Interviewer: The target is a PepSY domain-containing protein from Rhodospirillales, possibly just one domain of it: MALSSERIEEVVAIASRGFAAGQPVKAVVQAVKEASPGLTVTGTFASIMAEDPYREEARFDLFLVDGSGHCWTITEKPESATGVVIAEHDEE

The starting binder is a nanobody: QLQLVESGGGLVQAGGSLRLSCTASGSADYMGWFRQGPGKEREFVAVIDVDDGFTYYVDSVKGRFTISRDNAKNTLYLQMNSLKSEDTAVYYCAAVTEATRRWAYWGKGTRVTVSS

A model of the two together, with the target as the first chain:
């Protein structure tokens, strides 16, 4: 259930490499899923998110989500996180 | 040019339920609900990712509201339970496409009034 700092850095590294290689957010999500069995991973656009991200990167924002209940909740607490949202930045 | 048409608003007593519907004229990647209460700015309520079904809600409605979608009918729903007077608002359906990457399409809204 909890995300360690090592797991978060791994997710960030995989996502960063995917976007640097020009992959769309859906392909980046798949790469993170394959590296992180059991982690819920979804993608979106940063421009439509209503909350501040857990982590800001050059090409994306990372949000942590707690899906332990019936509803997904954005959380700031890695110990509560069961998944991540990868939110692609707009192209410049 | 995506068109969104809401329905299902009305007057309901506190503690009651309503289901809002929004029919879309075309495809979207994300659909959601916003609301604007009297004298307030429009606020986010809920979103669904059309592809994988991921949903996210504003804290004030968690556990009471459920967003869902019927892909075959291209229709978005908002089931509102345990309604409170502060839920009184005009509710707007909104959509995001890959091309726009923003909440660029909006319905005209449907009014929900919760009496105490």
């Amino acid at each position: 259930m909890a995300l360690s700092s090592e797991r978060i850095e791994e997710v960030v590294a995989i996502a960063s490499r995917g976007f640097a290689a020009g992959q769309p957010v859906k392909a980046v999500v798949q790469a993170v899923k394959e590296a992180s069995p059991g982690l819920t991973v979804t993608g979106t656009f940063a421009s439509i998110m209503a909350e501040d991200p857990y982590r800001e990167e050059a090409r994306f924002d990372l949000f942590l989500v707690d899906g332990s209940g019936h509803c997904w909740t954005i959380t700031e607490k890695p110990e509560s996180a069961t998944g991540v949202v990868i939110a692609e930045h707009d192209e410049e | 040019q995506l068109q969104l048409v809401e329905s299902g608003g009305g007057l309901v007593q506190a503690g009651g339920s309503l289901r809002l519907s929004c029919t879309a004229s075309g495809s979207a990647d994300y659909m959601g609900w916003f609301r604007q209460g009297p004298g307030k700015e429009r606020e986010f309520v809920a979103v669904i990712d059309v592809d994988d079904g991921f949903t996210y809600y504003v804290d004030s409605v968690k556990g009471r509201f459920t967003i869902s979608r019927d892909n075959a009918k291209n229709t978005l729903y908002l089931q509102m339970n345990s309604l409170k007077s502060e839920d009184t608002a005009v509710y707007y359906c909104a959509a995001v496409t890959e091309a726009t990457r923003r909440w660029a399409y909006w319905g005209k809204g449907t009014r929900v009034t919760v009496s105490s």

Where do they meet?

Designer: On a target surface combining strand residues such as T42, G43, F45 and V85, helical K26 and I48, and loop residues E51 and W72. Numbering is sequential along each chain, with no antibody scheme. Every verdict on binding comes from a predicted interface, so structures and outcomes alike are computed, not measured.

Interviewer: The first round is E to L at position 98, in the binder's CDR3 loop. What happens?

Designer: It is predicted to be tolerated, and the starting design remains the incumbent, the best so far. Both side chains rest against target F45, suggesting that this contact needs no charge.

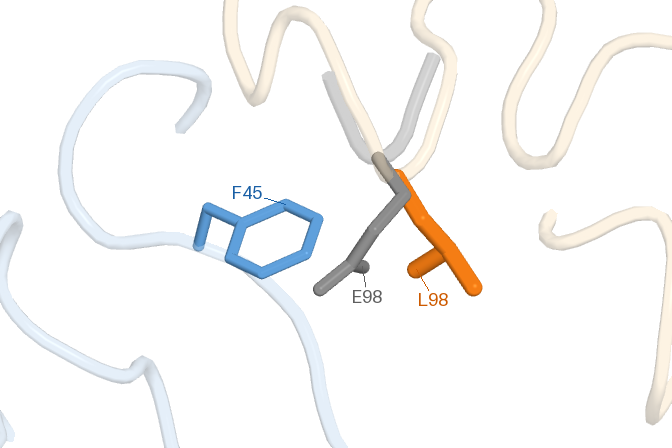
E to L at position 98, with the old side chain gray, the new one orange and target F45 blue. Dashes in these pictures mark polar contacts in a single prediction; the text goes by what most predictions agree on, which may be fewer bonds.

Interviewer: And D to S at position 49, in CDR2?

Designer: The modelled interaction is essentially unchanged, so the incumbent stays. In this pose the aspartate only grazes target K26, T42 and G43, and serine makes no lasting contact, so there seems little to lose.

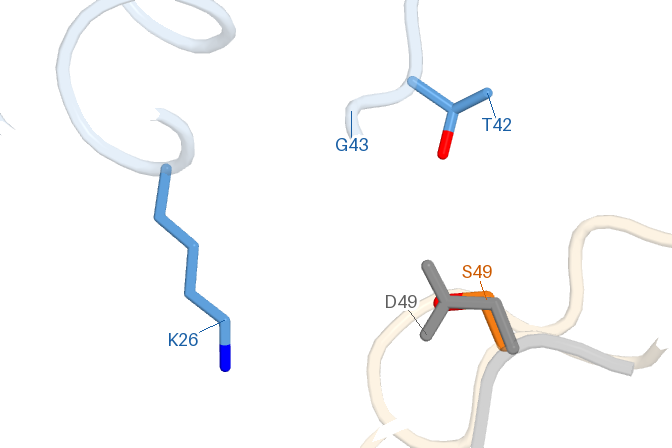
D to S at position 49, beside target K26, T42 and G43.

Interviewer: What about W to F at position 103, in CDR3?

Designer: The modelled interaction gets much stronger, making this the incumbent. Tryptophan lies against target I48 and hydrogen-bonds to its backbone, whereas phenylalanine just brushes target F45. The pose shifts: binder Y30 trades target T44 and I48 for V25 and K26, binder D29 also reaches K26, and binder F44 leaves target A50. The smaller ring probably helps by letting the nanobody settle differently.

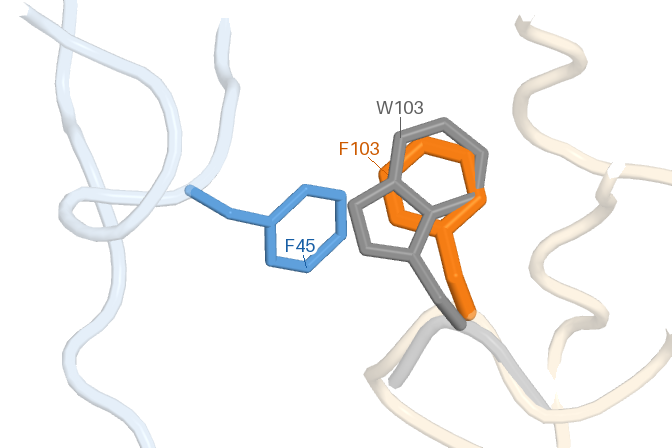
W to F at position 103 near target F45, with the old binder laid onto the new pose.

Interviewer: Next come T to S at position 55, V to A at position 96 and F to W at position 103.

Designer: That combination is expected to be a weaker binder and is dropped. Position 55 has no stable contact either way, while binder A96 and W103 both touch target F45. Restoring tryptophan is a plausible cause, but trimming the valine could matter too.

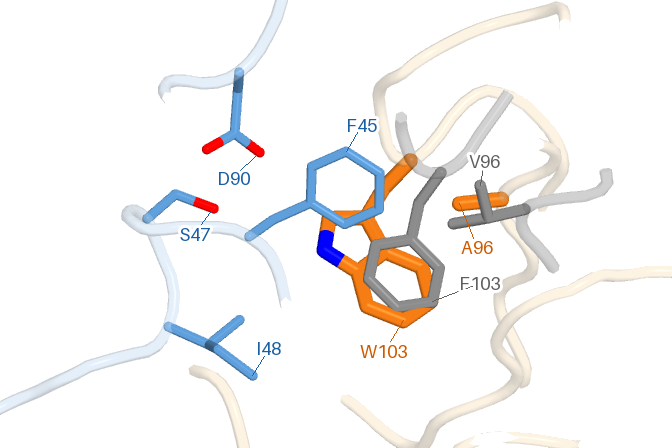
F to W at position 103 and V to A at position 96, with target F45, S47, I48 and D90.

Interviewer: How does Y to F at position 56, at the edge of CDR2, fare?

Designer: It is predicted to be very damaging. Tyrosine nestles against target I48, M49 and E51, hydrogen-bonding to E51 and the A50 backbone. Phenylalanine touches target M49 and I74 but makes neither bond. The hydroxyl appears to anchor the ring on this loop, and tyrosine stays.

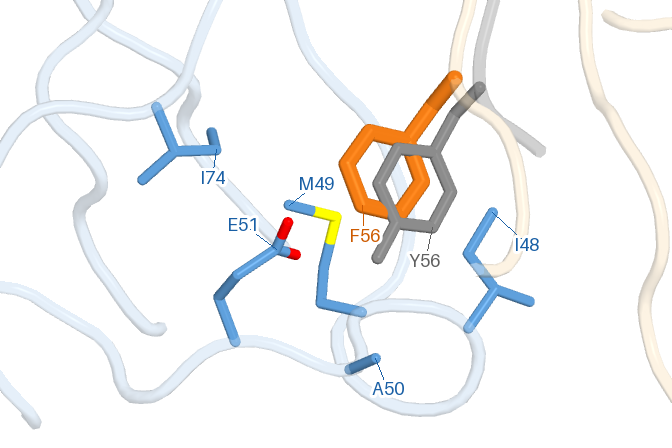
Y to F at position 56, among target I48, M49, A50, E51 and I74.

Interviewer: What does D to L at position 52, in CDR2, do?

Designer: The modelled interaction gets far weaker, so aspartate is kept. It hydrogen-bonds to target T42, which a leucine side chain cannot do. The variant has no reliable pose, so its contacts are unknown.

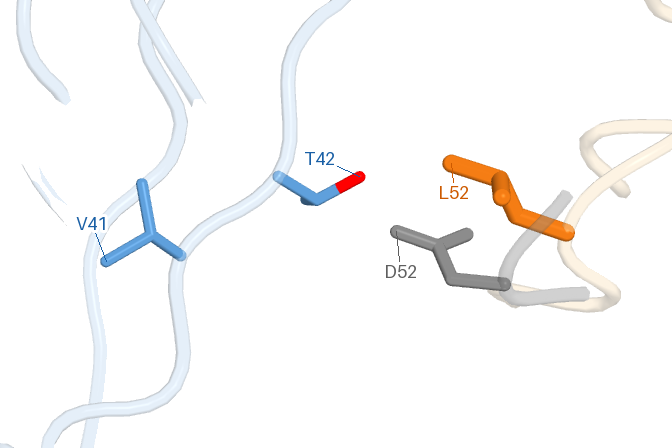
D to L at position 52, with target V41 and T42.

Interviewer: And Y to H at position 56?

Designer: This is expected to be a much weaker binder and is set aside. Histidine still touches target E51 but loses I48, M49 and both hydrogen bonds. Although polar and aromatic, it is probably too short to stand in for tyrosine.

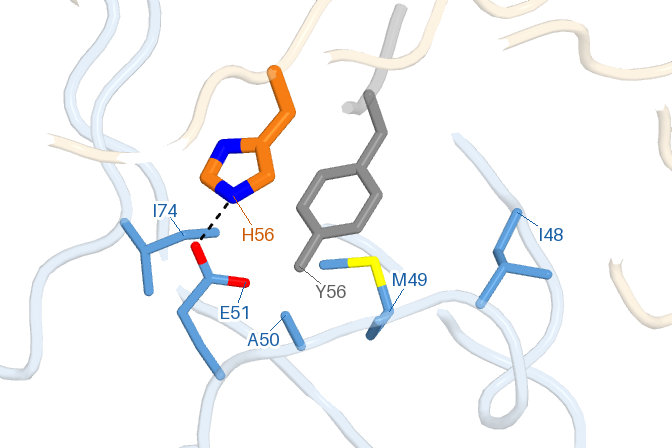
Y to H at position 56, with target I48, M49, A50 and E51.

Interviewer: What about D to N at position 52?

Designer: It is predicted to be severely damaging, and the incumbent holds. Asparagine bonds to the backbone of target V41 instead of to T42, and binder Y56 loses target I48. Since size hardly changes, the carboxylate itself seems to matter.

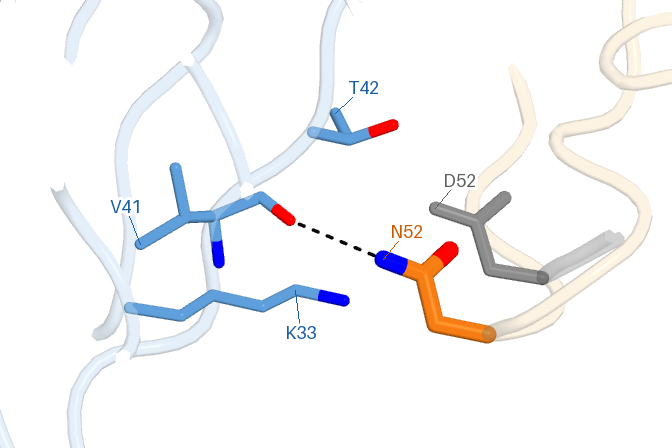
D to N at position 52, near target K33, V41 and T42.

Interviewer: The next round has F to T at position 54, also in CDR2.

Designer: The modelled interaction becomes much weaker, so phenylalanine remains. Its ring covers target T42, W72 and V85, a largely hydrophobic patch that small, polar threonine presumably cannot span. The variant cannot be placed with confidence.

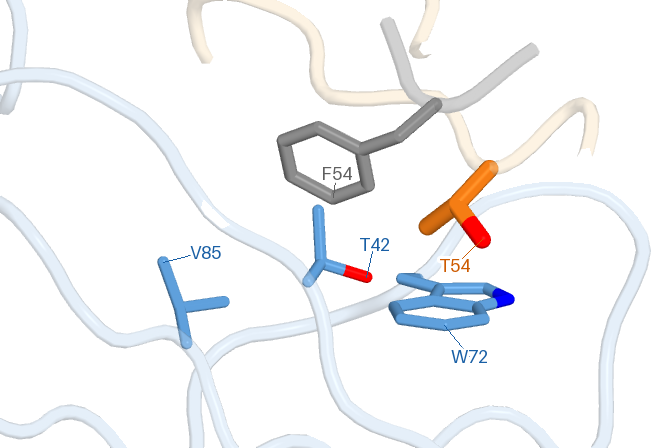
F to T at position 54, with target T42, W72 and V85.

Interviewer: What comes of R to N at position 101, in CDR3?

Designer: It is predicted to be advantageous and joins F103 in the incumbent. Arginine forms a salt bridge with target E88 and bonds to the backbone of G22 and Q23. Asparagine keeps a contact with target P24 while hydrogen-bonding to E88 and the V25 backbone. A short amide may fit this gap better than a long, flexible cation.

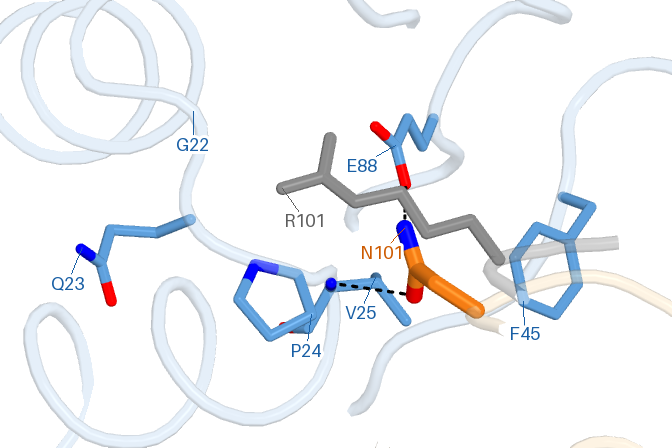
R to N at position 101, with target G22, Q23, P24, V25 and E88.

Interviewer: And F to L at position 54?

Designer: A far weaker binder is expected, and the mutation is discarded. No trustworthy pose emerges. Leucine is hydrophobic, so taken with threonine this suggests that target T42, W72 and V85 need the ring's broad, flat face.

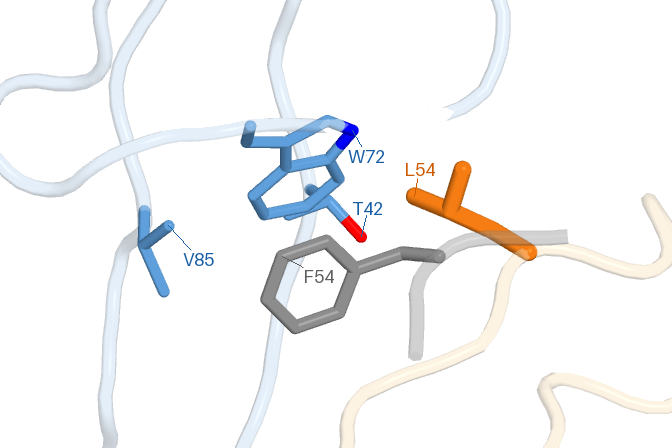
F to L at position 54, beside target T42, W72 and V85.

Interviewer: Now take D to E at position 49, N to Q at position 101 and F to R at position 103.

Designer: Together they are predicted to be highly damaging, and none is kept. In the incumbent, binder D49 now has a salt bridge to target K26 and a hydrogen bond to T42. The variant sits differently, without those bonds or those of binder N101. Its new side chains merely skim target G43, S47 and D90, and no single mutation can be blamed.

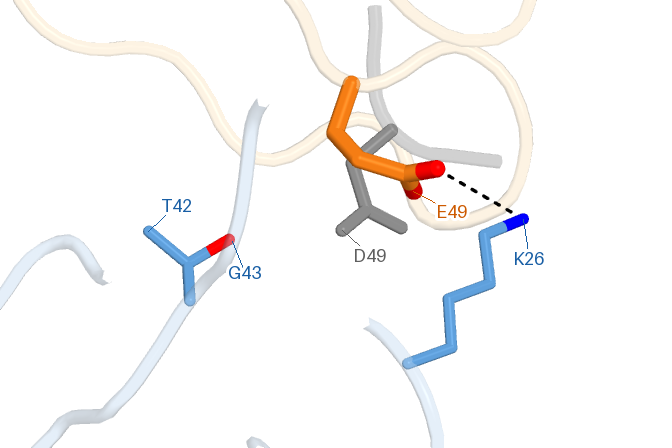
D to E at position 49, with target K26, T42 and G43.

Interviewer: What about V to M at position 50, N to R at position 101 and F to W at position 103?

Designer: The modelled interaction gets much weaker, leaving the incumbent in place. Neither residue at position 50 holds a contact. Binder R101 and W103 resume their starting bonds to target E88, S47 and I48, while binder D29 and Y30 leave target K26. The earlier pose shift appears to be undone.

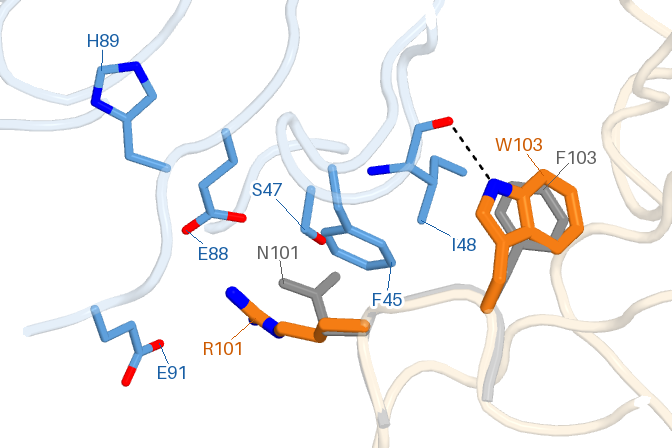
N to R at position 101 and F to W at position 103 near target F45, S47, I48 and E88, with the old binder laid onto the new pose.

Interviewer: And D to G at position 29 and Y to F at position 30, both in CDR1, with Y to F at position 56?

Designer: This set is predicted to be very damaging and is not adopted. Binder G29 swaps packing against target K26 for a backbone bond, and binder F30 keeps its packing but loses the bond to target G43. Binder F56 again lacks both hydrogen bonds. Given its effect alone, that could suffice, though the others may contribute.

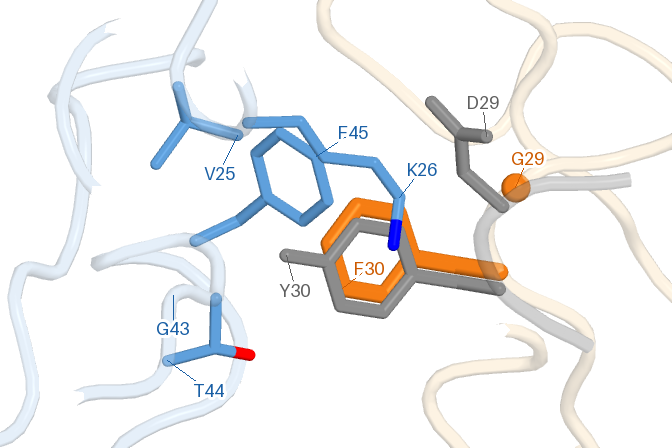
Y to F at position 30 and D to G at position 29, with target V25, K26, G43 and F45.

Interviewer: How about D to N at position 49, D to S at position 52 and Y to R at position 56?

Designer: The variant is expected to be a far weaker binder, so the incumbent stands. Side chains that bond to target K26, T42, A50 and E51 are replaced at once. Without a dependable pose, the new contacts cannot be described.

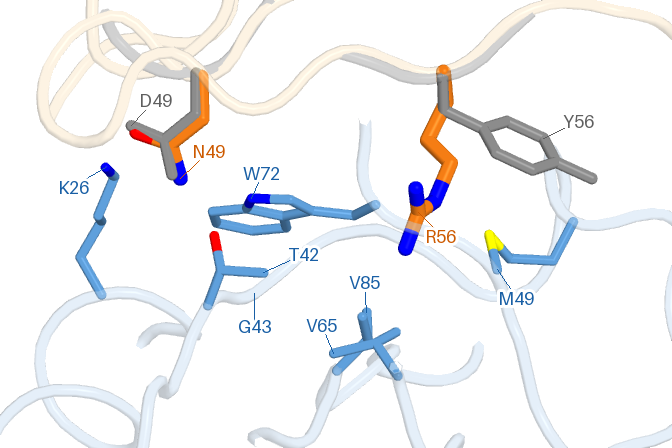
Y to R at position 56 and D to N at position 49 near target K26, T42, M49 and W72, with the variant laid onto the earlier design's pose.

Interviewer: What does D to L at position 52 do in the current incumbent?

Designer: Again the modelled interaction gets much weaker, and aspartate stays. Leucine loses the hydrogen bond and only brushes target T40, V41, T42 and W72. Binder Y30 also comes away from target V25, K26 and F45. A new salt bridge from binder D29 to target K26 apparently cannot compensate.

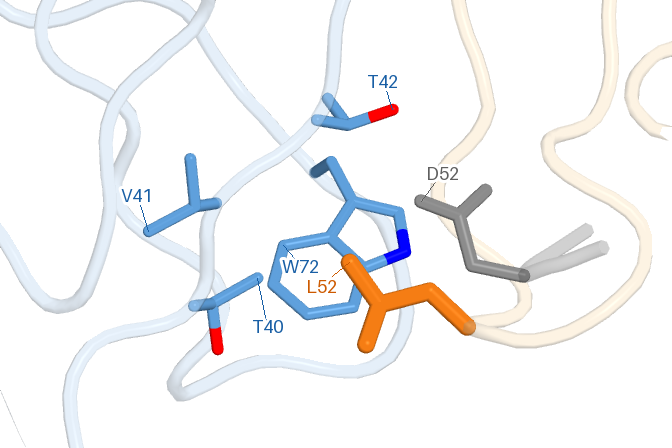
D to L at position 52, with target T40, V41, T42 and W72.

Interviewer: Next are Y to I at position 30, E to L at position 98 and A to E at position 99.

Designer: This is expected to be a stronger binder and becomes the incumbent. Binder L98 gains a nonpolar contact with target P24, where glutamate has none. Position 99 stays uninvolved, and binder D59 no longer sits near the like-charged target E51. Yet binder I30 gives up tyrosine's packing and its bond to the target G43 backbone, retaining only glancing contacts. The contacts explain the gain only partly, and no mutation can take sole credit.

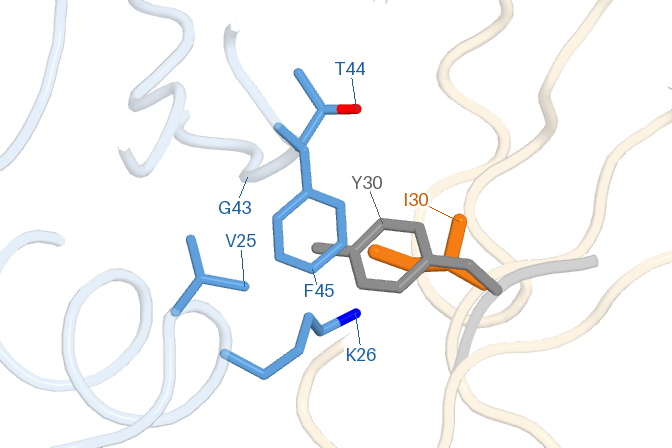
Y to I at position 30, with target V25, K26, G43 and F45.

Interviewer: And N to I at position 101?

Designer: It is predicted to be strongly damaging, so asparagine is retained. Isoleucine still meets target P24, but its side chain cannot bond to E88 or the V25 backbone, which probably accounts for much of the loss. Binder L98 also leaves target P24, and binder K62 loses its salt bridge to target E51.

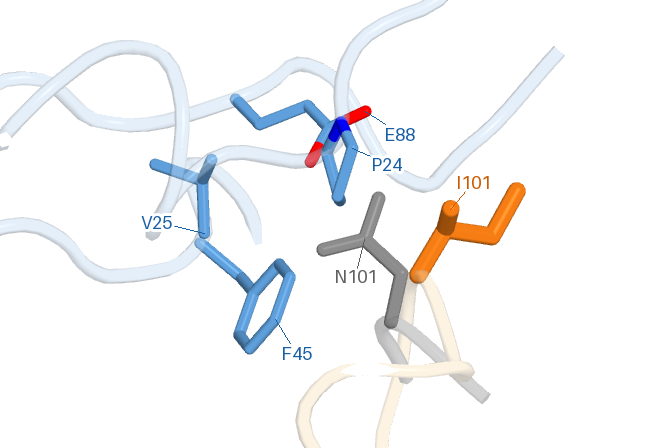
N to I at position 101, with target P24, V25, F45 and E88.

Interviewer: Which design is best overall?

Designer: The one carrying I30, L98, E99, N101 and F103. Its interface is confidently modelled, and it is expected to be a much stronger binder than the start: QLQLVESGGGLVQAGGSLRLSCTASGSADIMGWFRQGPGKEREFVAVIDVDDGFTYYVDSVKGRFTISRDNAKNTLYLQMNSLKSEDTAVYYCAAVTLETNRFAYWGKGTRVTVSS

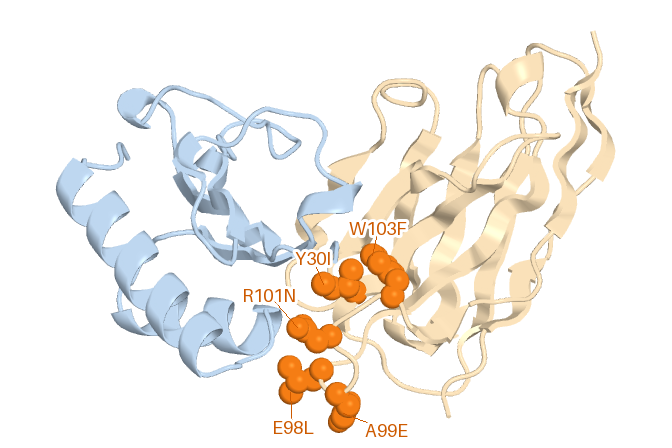
The final complex, with the target pale blue, the binder pale orange and side chains that differ from the start as orange spheres.

Interviewer: So what does this target want from a binder?

Designer: The predictions favor a preserved core around CDR2: aspartate at 52 for target T42, phenylalanine at 54 over target W72 and V85, and tyrosine at 56 for target A50 and E51. Binder D49 and D51 add salt bridges to target K26, though neither is tested alone in the final pose.

In CDR3, they favor asparagine at 101, linking target V25 and E88, and phenylalanine at 103 beside target F45. Nonpolar binder V96 and L98 lie against target F45 and P24 respectively, and position 30 need not be aromatic. They argue against tryptophan at 103, a nonpolar residue like isoleucine at 101, and even conservative replacements at 52, 54 and 56.